The surface covered by this binder is a mixture of helix, strand and loop, where several arginines lie among small and nonpolar residues. It belongs to a GGDEF domain-containing protein from Longimycelium tulufanense, and the binder is a 73-residue miniprotein that lays two helices against it. All structures and effects on binding described here are computed predictions, not laboratory measurements.

Target sequence: MVSHSRPDTQPAAGTTGSSGNAFVERFPFSQLACCHACGKPLSAIAVDRLTGLLDRWGWDDTAPRALAEARRRGGATALLLIDLDRFKQVNDEFGHIAGDSVLVRAADVIRSAVPETSPVSRYGSHTGDEFVVLLIDVSRSESLGVAEKIRSGIRQAETLVRSPQGIMTVSNVTASIGVALDRRVAISSLSDLVLHADSALRAAKIRGGDQVQLAISKFPTNEKTTDPGDSTWPLYNDQARLGP

Starting binder: SELERRLDRVDKRLQRLNRQLAEYEAALADPDADPDPNFDAAGVRAEIARLIAEADILEEAIDILYRIRHGIP

Predicted complex (target, then binder):
């Protein structure tokens, strides 16, 4: 039977880039068992085969748990949403293989800037050039420092690529980064953090790209000021032990 | 700048209060723990809400100054 669809004829080990493994496909992410001869252990974390970062399923499994644990400890967290500027132009000018090399390089820069305990994912998009990071146990200034390190590292990276014109160096690729701080521990979901970071990311792109923007977490404009539902605005009893 | 330094102080205070509240709530959930009966959880939650509102105002001010400085509507 072609249960030999798991035959040894398949490239068994991921000895090369994930894109070269023709037999690892089509199975639902949640099952992780490869269809033919992949044999990938069920305990494997779902990862993007090109970059080795979490894929969307790995992110959806990992990040909410990391956020909940950090919140239970009262730890500070931040979400970074990273998008390569003009990545379509890289693919159009140098081809898909070159674009993949740029993605791998960007992923390496991101991974090296981020603590190992913090989830890092290639976040699903049509072009596949978005990344997301949940920074654990970091202050506001530390979060902005990590984001700036990522931005600068991507801008400075040089990537040797194979293209239709031959072997070339792709340089001056830049990234826009939106940062959302988890200040609303009691009411914000991970999805809310992503939305806030996305708003900041769009602001970064409108302002010319190649920059970091911190989310303004609460911006409907005048409607918010006309809803005094925050009239539980309470600030009294500062005599409690709330000082430094 | 000065607004950014103030925002940093607000965020550090938020982090400290969130940690204190998390420790108190963990003690309430632990049958072997003895939660501090004098801890003012409601007061801490109120201060957290106030600080979040202050952070939002500071972030808006920083963004407005950035737009003015760079000629962005």
């Amino acid at each position: 039977m072609v249960s030999h669809s798991r035959p040894d004829t398949q490239p068994a080990a991921g000895t090369t880039g994930s894109s070269g493994n023709a037999f690892v496909e089509r199975f639902p992410f949640s099952q992780l068992a490869c269809c033919h001869a992949c044999g990938k252990p069920l305990s494997a974390i779902a990862v993007d085969r090109l970059t080795g970062l979490l894929d969307r399923w790995g992110w959806d499994d990992t990040a909410p748990r990391a956020l909940a644990e950090a919140r239970r400890r009262g730890g500070a967290t931040a979400l970074l949403l990273i998008d390569l500027d003009r990545f379509k132009q890289v693919n159009d000018e140098f081809g898909h293989i070159a674009g993949d090399s740029v993605l791998v390089r960007a992923a390496d820069v991101i991974r090296s800037a981020v603590p190992e305990t913090s989830p890092v994912s290639r976040y699903g998009s049509h072009t596949g050039d978005e990344f997301v990071v949940l920074l654990i146990d970091v202050s506001r200034s530390e979060s902005l420092g990590v984001a700036e390190k990522i931005r600068s590292g991507i801008r400075q990276a040089e990537t040797l690529v194979r293209s239709p014109q031959g072997i070339m160096t792709v340089s001056n690729v830049t990234a826009s980064i939106g940062v959302a701080l988890d200040r609303r521990v009691a009411i914000s979901s991970l999805s809310d953090l992503v939305l806030h970071a996305d708003s900041a990311l769009r602001a970064a792109k409108i302002r010319g790209g190649d920059q970091v923007q911190l989310a303004i977490s609460k911006f409907p404009t005048n409607e918010k000021t006309t809803d005094p539902g925050d009239s539980t605005w309470p600030l009294y009893n500062d005599q409690a032990r709330l000082g430094p | 700048s000065e607004l950014e330094r103030r925002l940093d102080r607000v965020d550090k205070r938020l982090q400290r209060l969130n940690r204190q509240l998390a420790e108190y709530e963990a003690a309430l959930a632990d049958p072997d723990a003895d939660p501090d009966p004098n801890f003012d959880a409601a007061g801490v939650r109120a201060e957290i809400a106030r600080l979040i509102a202050e952070a939002d105002i500071l972030e808006e001010a920083i963004d407005i100054l950035y737009r003015i400085r760079h000629g962005i509507p």

At the outset, the binder's first helix runs past target R140, R183, A76, G74 and R73, while its second meets target R183, R184, S217 and R207. Each mutant is built on the current lead, the best binder so far, and judged against it.

The double mutant L7→V/A53→E is predicted to improve binding greatly. In the first helix, the smaller valine rests against target R140 just as leucine does. Position 53, in the second helix, makes no lasting contact as either alanine or glutamate. Elsewhere, binder D56 gains a hydrogen bond to the backbone of target S217. Added negative charge may suit an arginine-rich surface, but the contacts do not clearly explain so large a gain, and neither mutation can be credited alone. Both are carried forward.

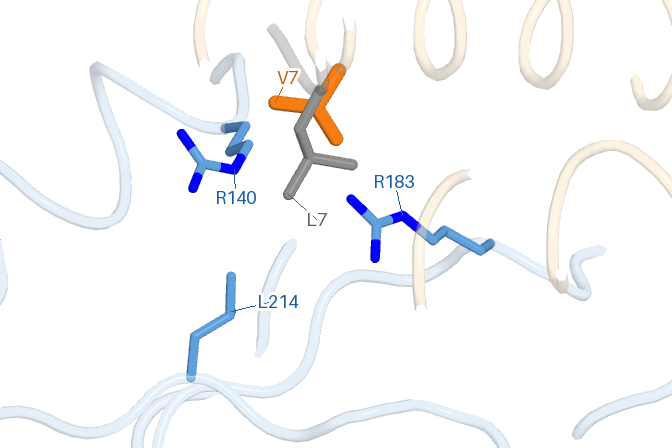
L7→V beside target R140, R183 and L214, with the old side chain gray, the new one orange and target residues blue. Only one of the repeated predictions is pictured each time, with dashes for its possible hydrogen bonds; the text goes by what most predictions agree on, which may be fewer bonds.

With E59→L, predicted binding is much weaker. From the second helix, the glutamate forms salt bridges with target R140 and R183 and lies against target L214. With leucine there, the binder cannot be placed reliably. Leucine could offer nonpolar contact, but it presumably leaves both arginines short of a charged partner. The lead is unchanged.

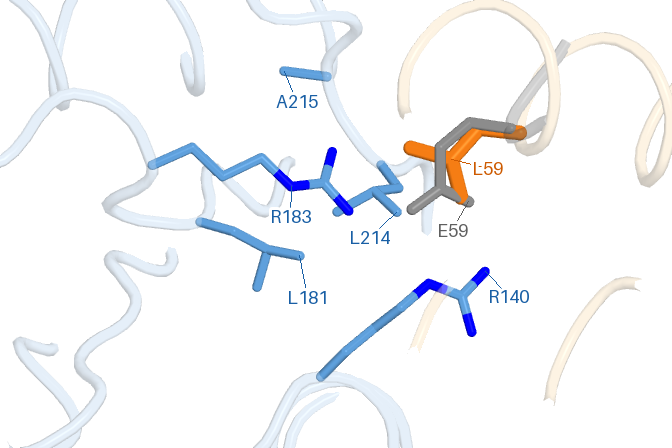
E59→L laid onto the lead's pose, near target R140, R183 and L214.

R19→N is predicted to destabilize the complex severely. This first-helix arginine leans on G74 in a target loop, whereas asparagine only grazes it, and the binder shifts. A long side chain may be needed to reach the glycine, which has no side chain to extend in return. R19 stays.

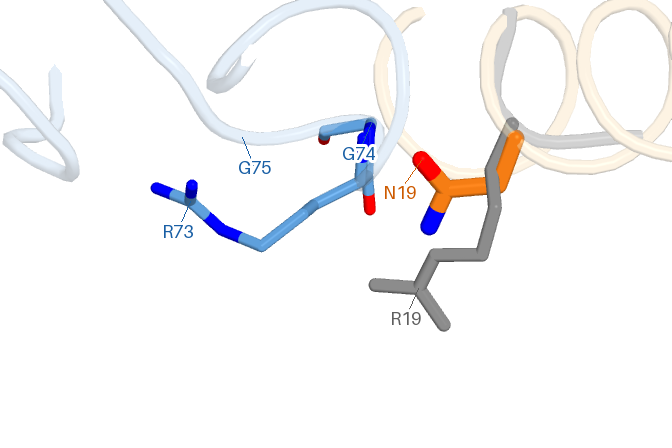
R19→N near target R73, G74 and G75, with the old binder laid onto the new pose.

The second-helix pair I52→N/D63→F is predicted to be very harmful. Isoleucine sits against target R183 and R184, while asparagine hardly reaches R183. Phenylalanine trades the aspartate's salt bridge to target R207 for contact with target L144, Q213 and L214. The binder moves, its D11 switches its salt bridge from target R183 to R140, and its L14 and Q15 lose their packing. New nonpolar contacts evidently need not repay what is lost, though the blame cannot be divided between the mutations. Neither is kept.

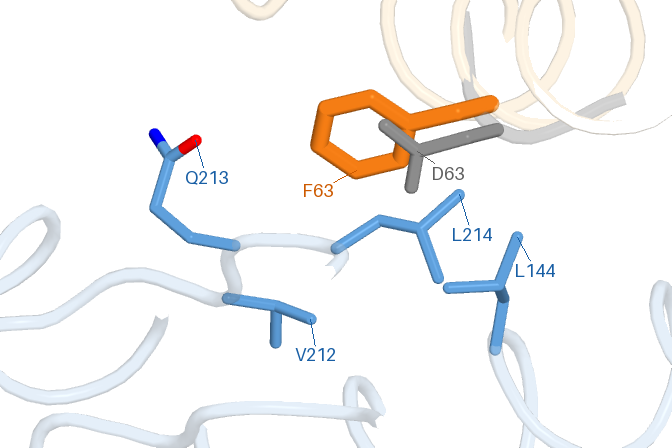
D63→F near target L144, Q213 and L214, with the old binder laid onto the new pose.

I52→R is predicted to impair binding sharply. The isoleucine's contact with target R183 and R184 gives way to a complex with no dependable arrangement. Isoleucine can lie along the hydrocarbon stems of those arginines, whereas another arginine would probably repel their charged tips. The lead retains I52.

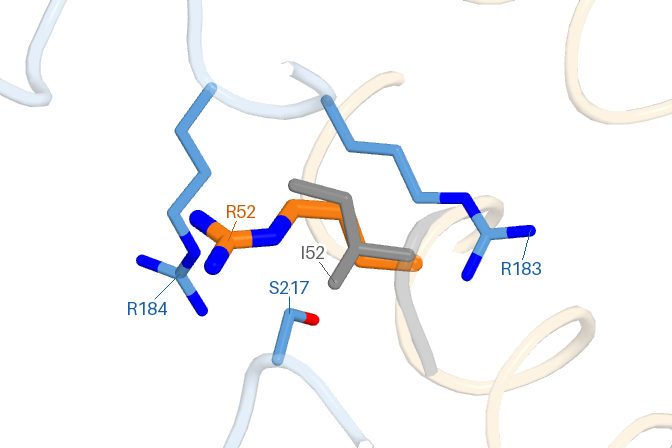
I52→R laid onto the lead's pose, beside target R183, R184 and S217.

For I52→N/D56→M, predicted binding is far weaker. In the lead, D56 touches target I216 and hydrogen bonds to target S217 and the backbone of K218. Methionine lies against target R183 and S217 without those bonds. Asparagine here does find hydrogen bonds, to target R140 and the R183 backbone, but the binder shifts and its L14 and Q15 again lose their packing. Both mutants containing N52 thus disturb the first helix, which suggests that isoleucine helps seat the whole binder, although asparagine is not tested alone. The pair is dropped.

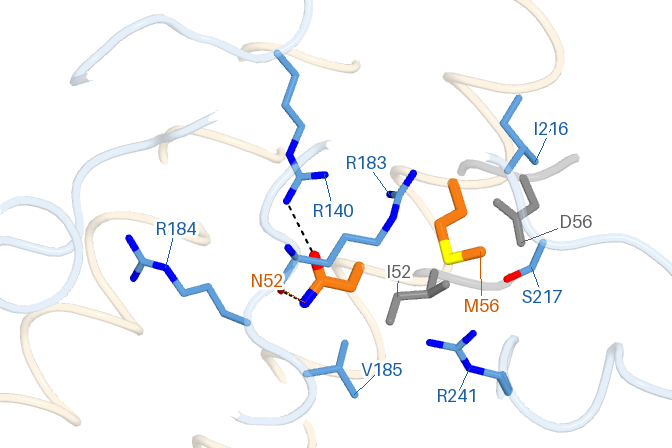
I52→N/D56→M among target R140, R183, R184, V185, I216 and S217.

E59→I is predicted to be highly destabilizing. Isoleucine cannot reproduce the glutamate's salt bridges to target R140 and R183, and no trustworthy binding geometry emerges. Its branching near the backbone is less suited to a helix, but helix-friendly leucine also fares badly, so the missing carboxylate is the likelier cause. E59 remains.

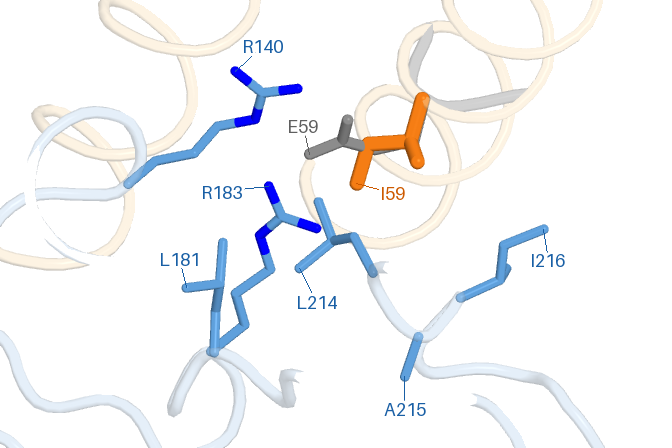
E59→I laid onto the lead's pose, near target R140, L181, R183 and L214.

The mutation L21→K is predicted to weaken binding greatly. This first-helix leucine only brushes target A186, yet the lysine mutant has no well-defined position on the target. So slight a contact does not explain the result. Leucine may support the binder's own fold, or extra positive charge may be unwelcome near this surface. The lead stands.

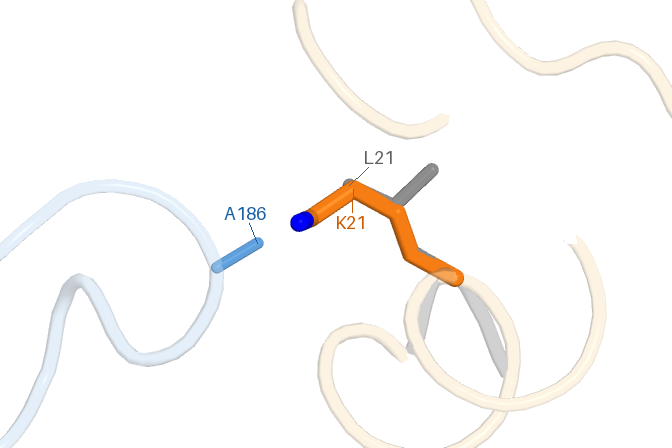
L21→K laid onto the lead's pose, with target A186.

With E4→D, predicted binding is much stronger. Near the start of the first helix, glutamate makes only marginal contact with target R140, while aspartate forms a salt bridge to it. The charge is the same, so the shorter side chain probably positions it better. The binder also resettles: its Q15 gains contact with target S139, its D63 meets target I216, and its Y66 hydrogen bonds to target Q211. Binder D56 gives up its contacts with target I216 and S217, so these appear dispensable in the new arrangement. This mutant becomes the current lead.

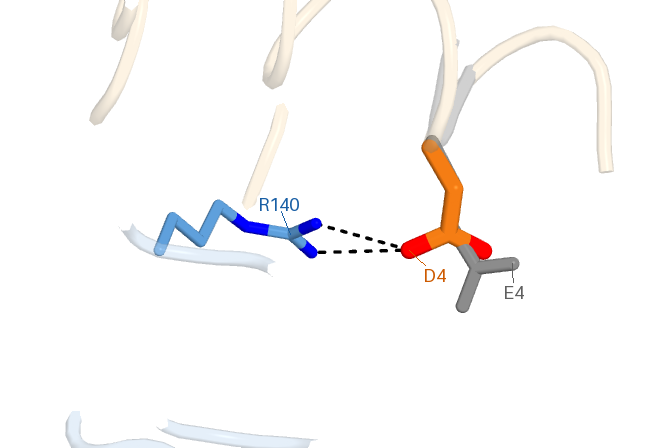
E4→D beside target R140, with the old binder laid onto the new pose.

E60→M is predicted to impair binding severely. This second-helix glutamate hydrogen bonds to target S217 and lies against K218 in the same loop. Methionine settles on target I216 instead, and the binder shifts. Binder D56 recovers some contacts, but E59 loses its salt bridge to target R183 and Y66 its bond to target Q211. E60 may therefore hold the helix in register, and it is retained.

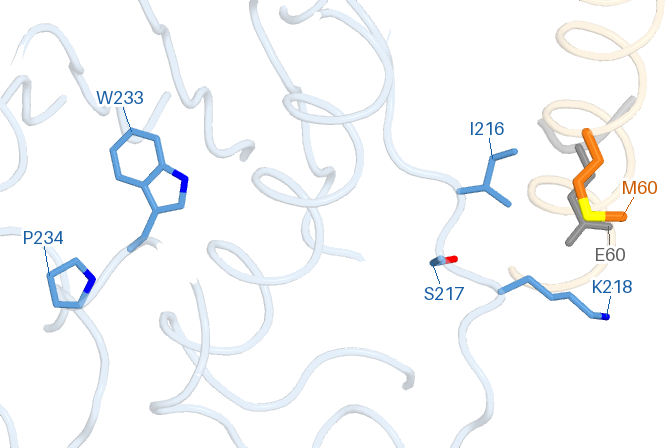
E60→M near target I216, S217 and K218.

Together, N18→D/E60→M are predicted to destabilize the complex greatly. In the first helix, N18 touches target G74 and hydrogen bonds to target R184. Aspartate forms salt bridges with target R140 and R184, but in a different binding arrangement, where M60 scarcely meets target I216. Since E60→M is already harmful in the predictions, the effect of D18 itself is unclear. Its salt bridges do not rescue the mutant, which is discarded.

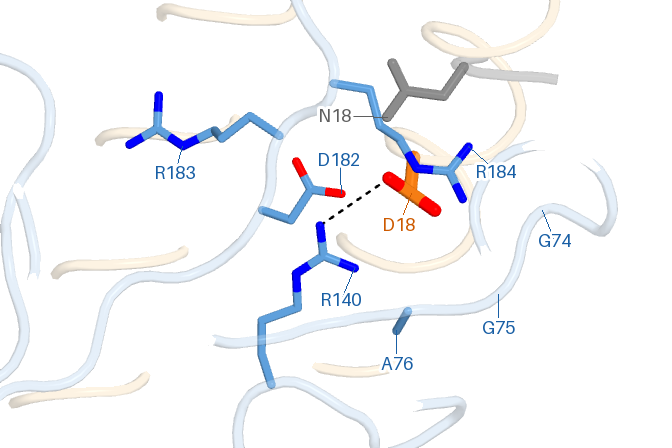
N18→D near target G74, R140 and R184, with the old binder laid onto the new pose.

Predicted binding is far weaker for N18→Q/E59→Q. The lead's links from N18 to target G74 and R184, and from E59 to target R140 and R183, cannot be followed in the mutant because its placement is uncertain. Glutamine lengthens residue 18, and at 59 it keeps roughly the shape while removing the charge. That fits a need for an acid at 59, although the change at 18 may contribute. Neither is adopted.

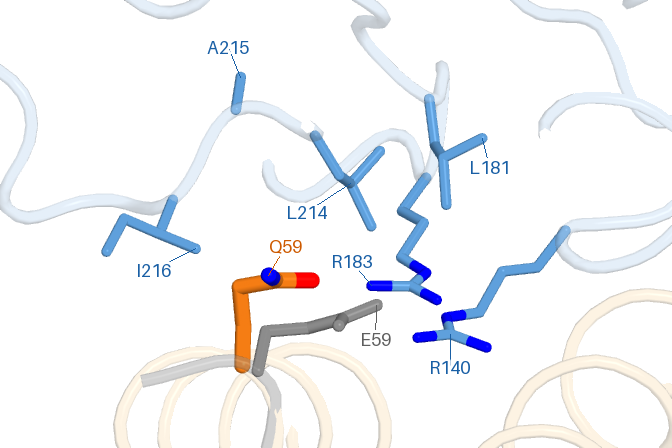
E59→Q laid onto the lead's pose, near target R140, R183 and L214.

R6→Y is predicted to be strongly harmful. This first-helix arginine has no persistent partner on the target, yet with tyrosine the binder finds no convincing placement. The contacts offer no explanation, though an effect on the binder's own helix is possible. R6 stays.

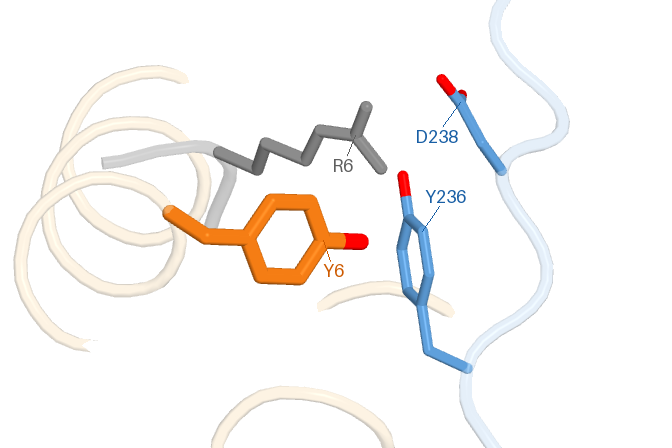
R6→Y laid onto the lead's pose, with target Y236 and D238.

E59→W is predicted to weaken binding by a wide margin. A large neutral ring replaces the acid that pairs with target R140 and R183 beside L214, and the modelled complex becomes unreliable. Bulk may add to the trouble, but lost charge is what every replacement at this position shares. The lead is unchanged.

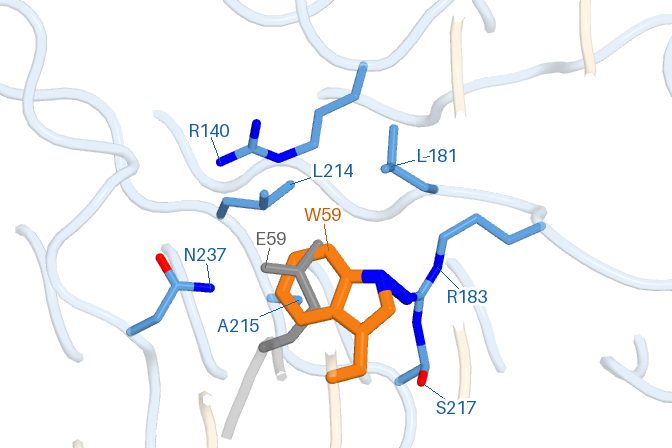
E59→W among target R140, L181, R183 and L214.

With E60→D, predicted binding is much weaker. Aspartate keeps the charge but loses the hydrogen bond to target S217, and only skims target I216 and K218. Taken with the methionine result, this suggests that position 60 needs both reach and a hydrogen-bonding tip. The same shortening that the predictions reward at position 4 is costly here, and it is not kept.

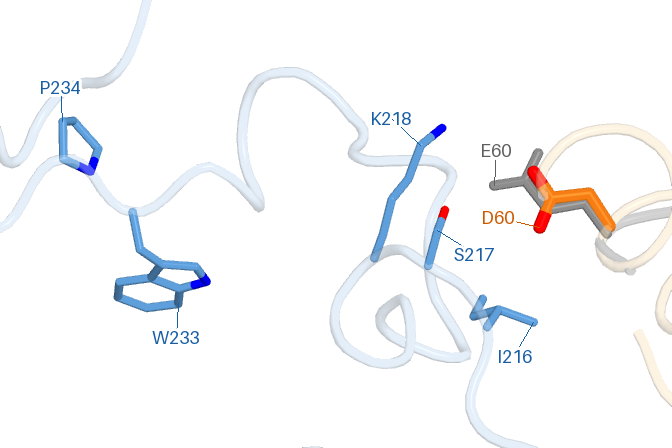
E60→D near target I216, S217 and K218.

The best design overall carries E4→D/L7→V/A53→E. It is predicted to bind far better than the starting binder, with a confidently modelled interface.

Final binder: SELDRRVDRVDKRLQRLNRQLAEYEAALADPDADPDPNFDAAGVRAEIARLIEEADILEEAIDILYRIRHGIP

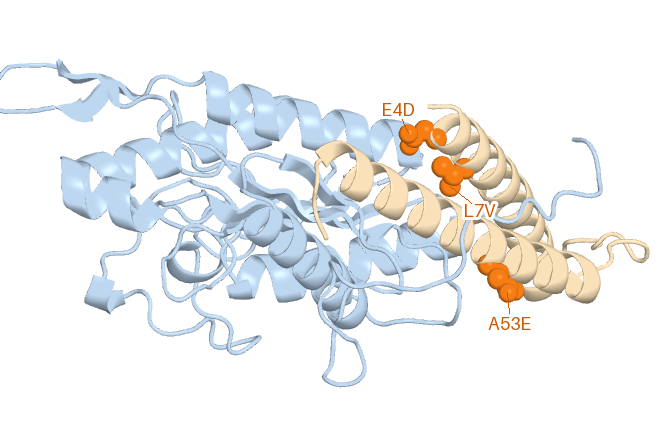
The whole final complex, with the target pale blue, the binder pale orange and the side chains changed by E4→D/L7→V/A53→E as orange spheres.

Against this target, the predictions favor well-placed acids facing the arginines. Binder D4 and D8 pair with target R140, D11 with target R183, and D63 with target R207, while binder E59 engages both R140 and R183. Length matters alongside charge: aspartate is preferred at binder position 4, and glutamate at 60, where it reaches target S217. Nonpolar packing supports these pairs, with binder V7 on target R140 and binder I52 on target R183 and V185, and binder N18 and Y66 add hydrogen bonds to target R184 and Q211.

The predictions disfavor a neutral residue at binder position 59, a shorter or nonpolar one at 60, and a positive charge at 52, where asparagine is also suspect. They also favor leaving binder R6, R19 and L21 in place, even though these residues make little or no contact with the target.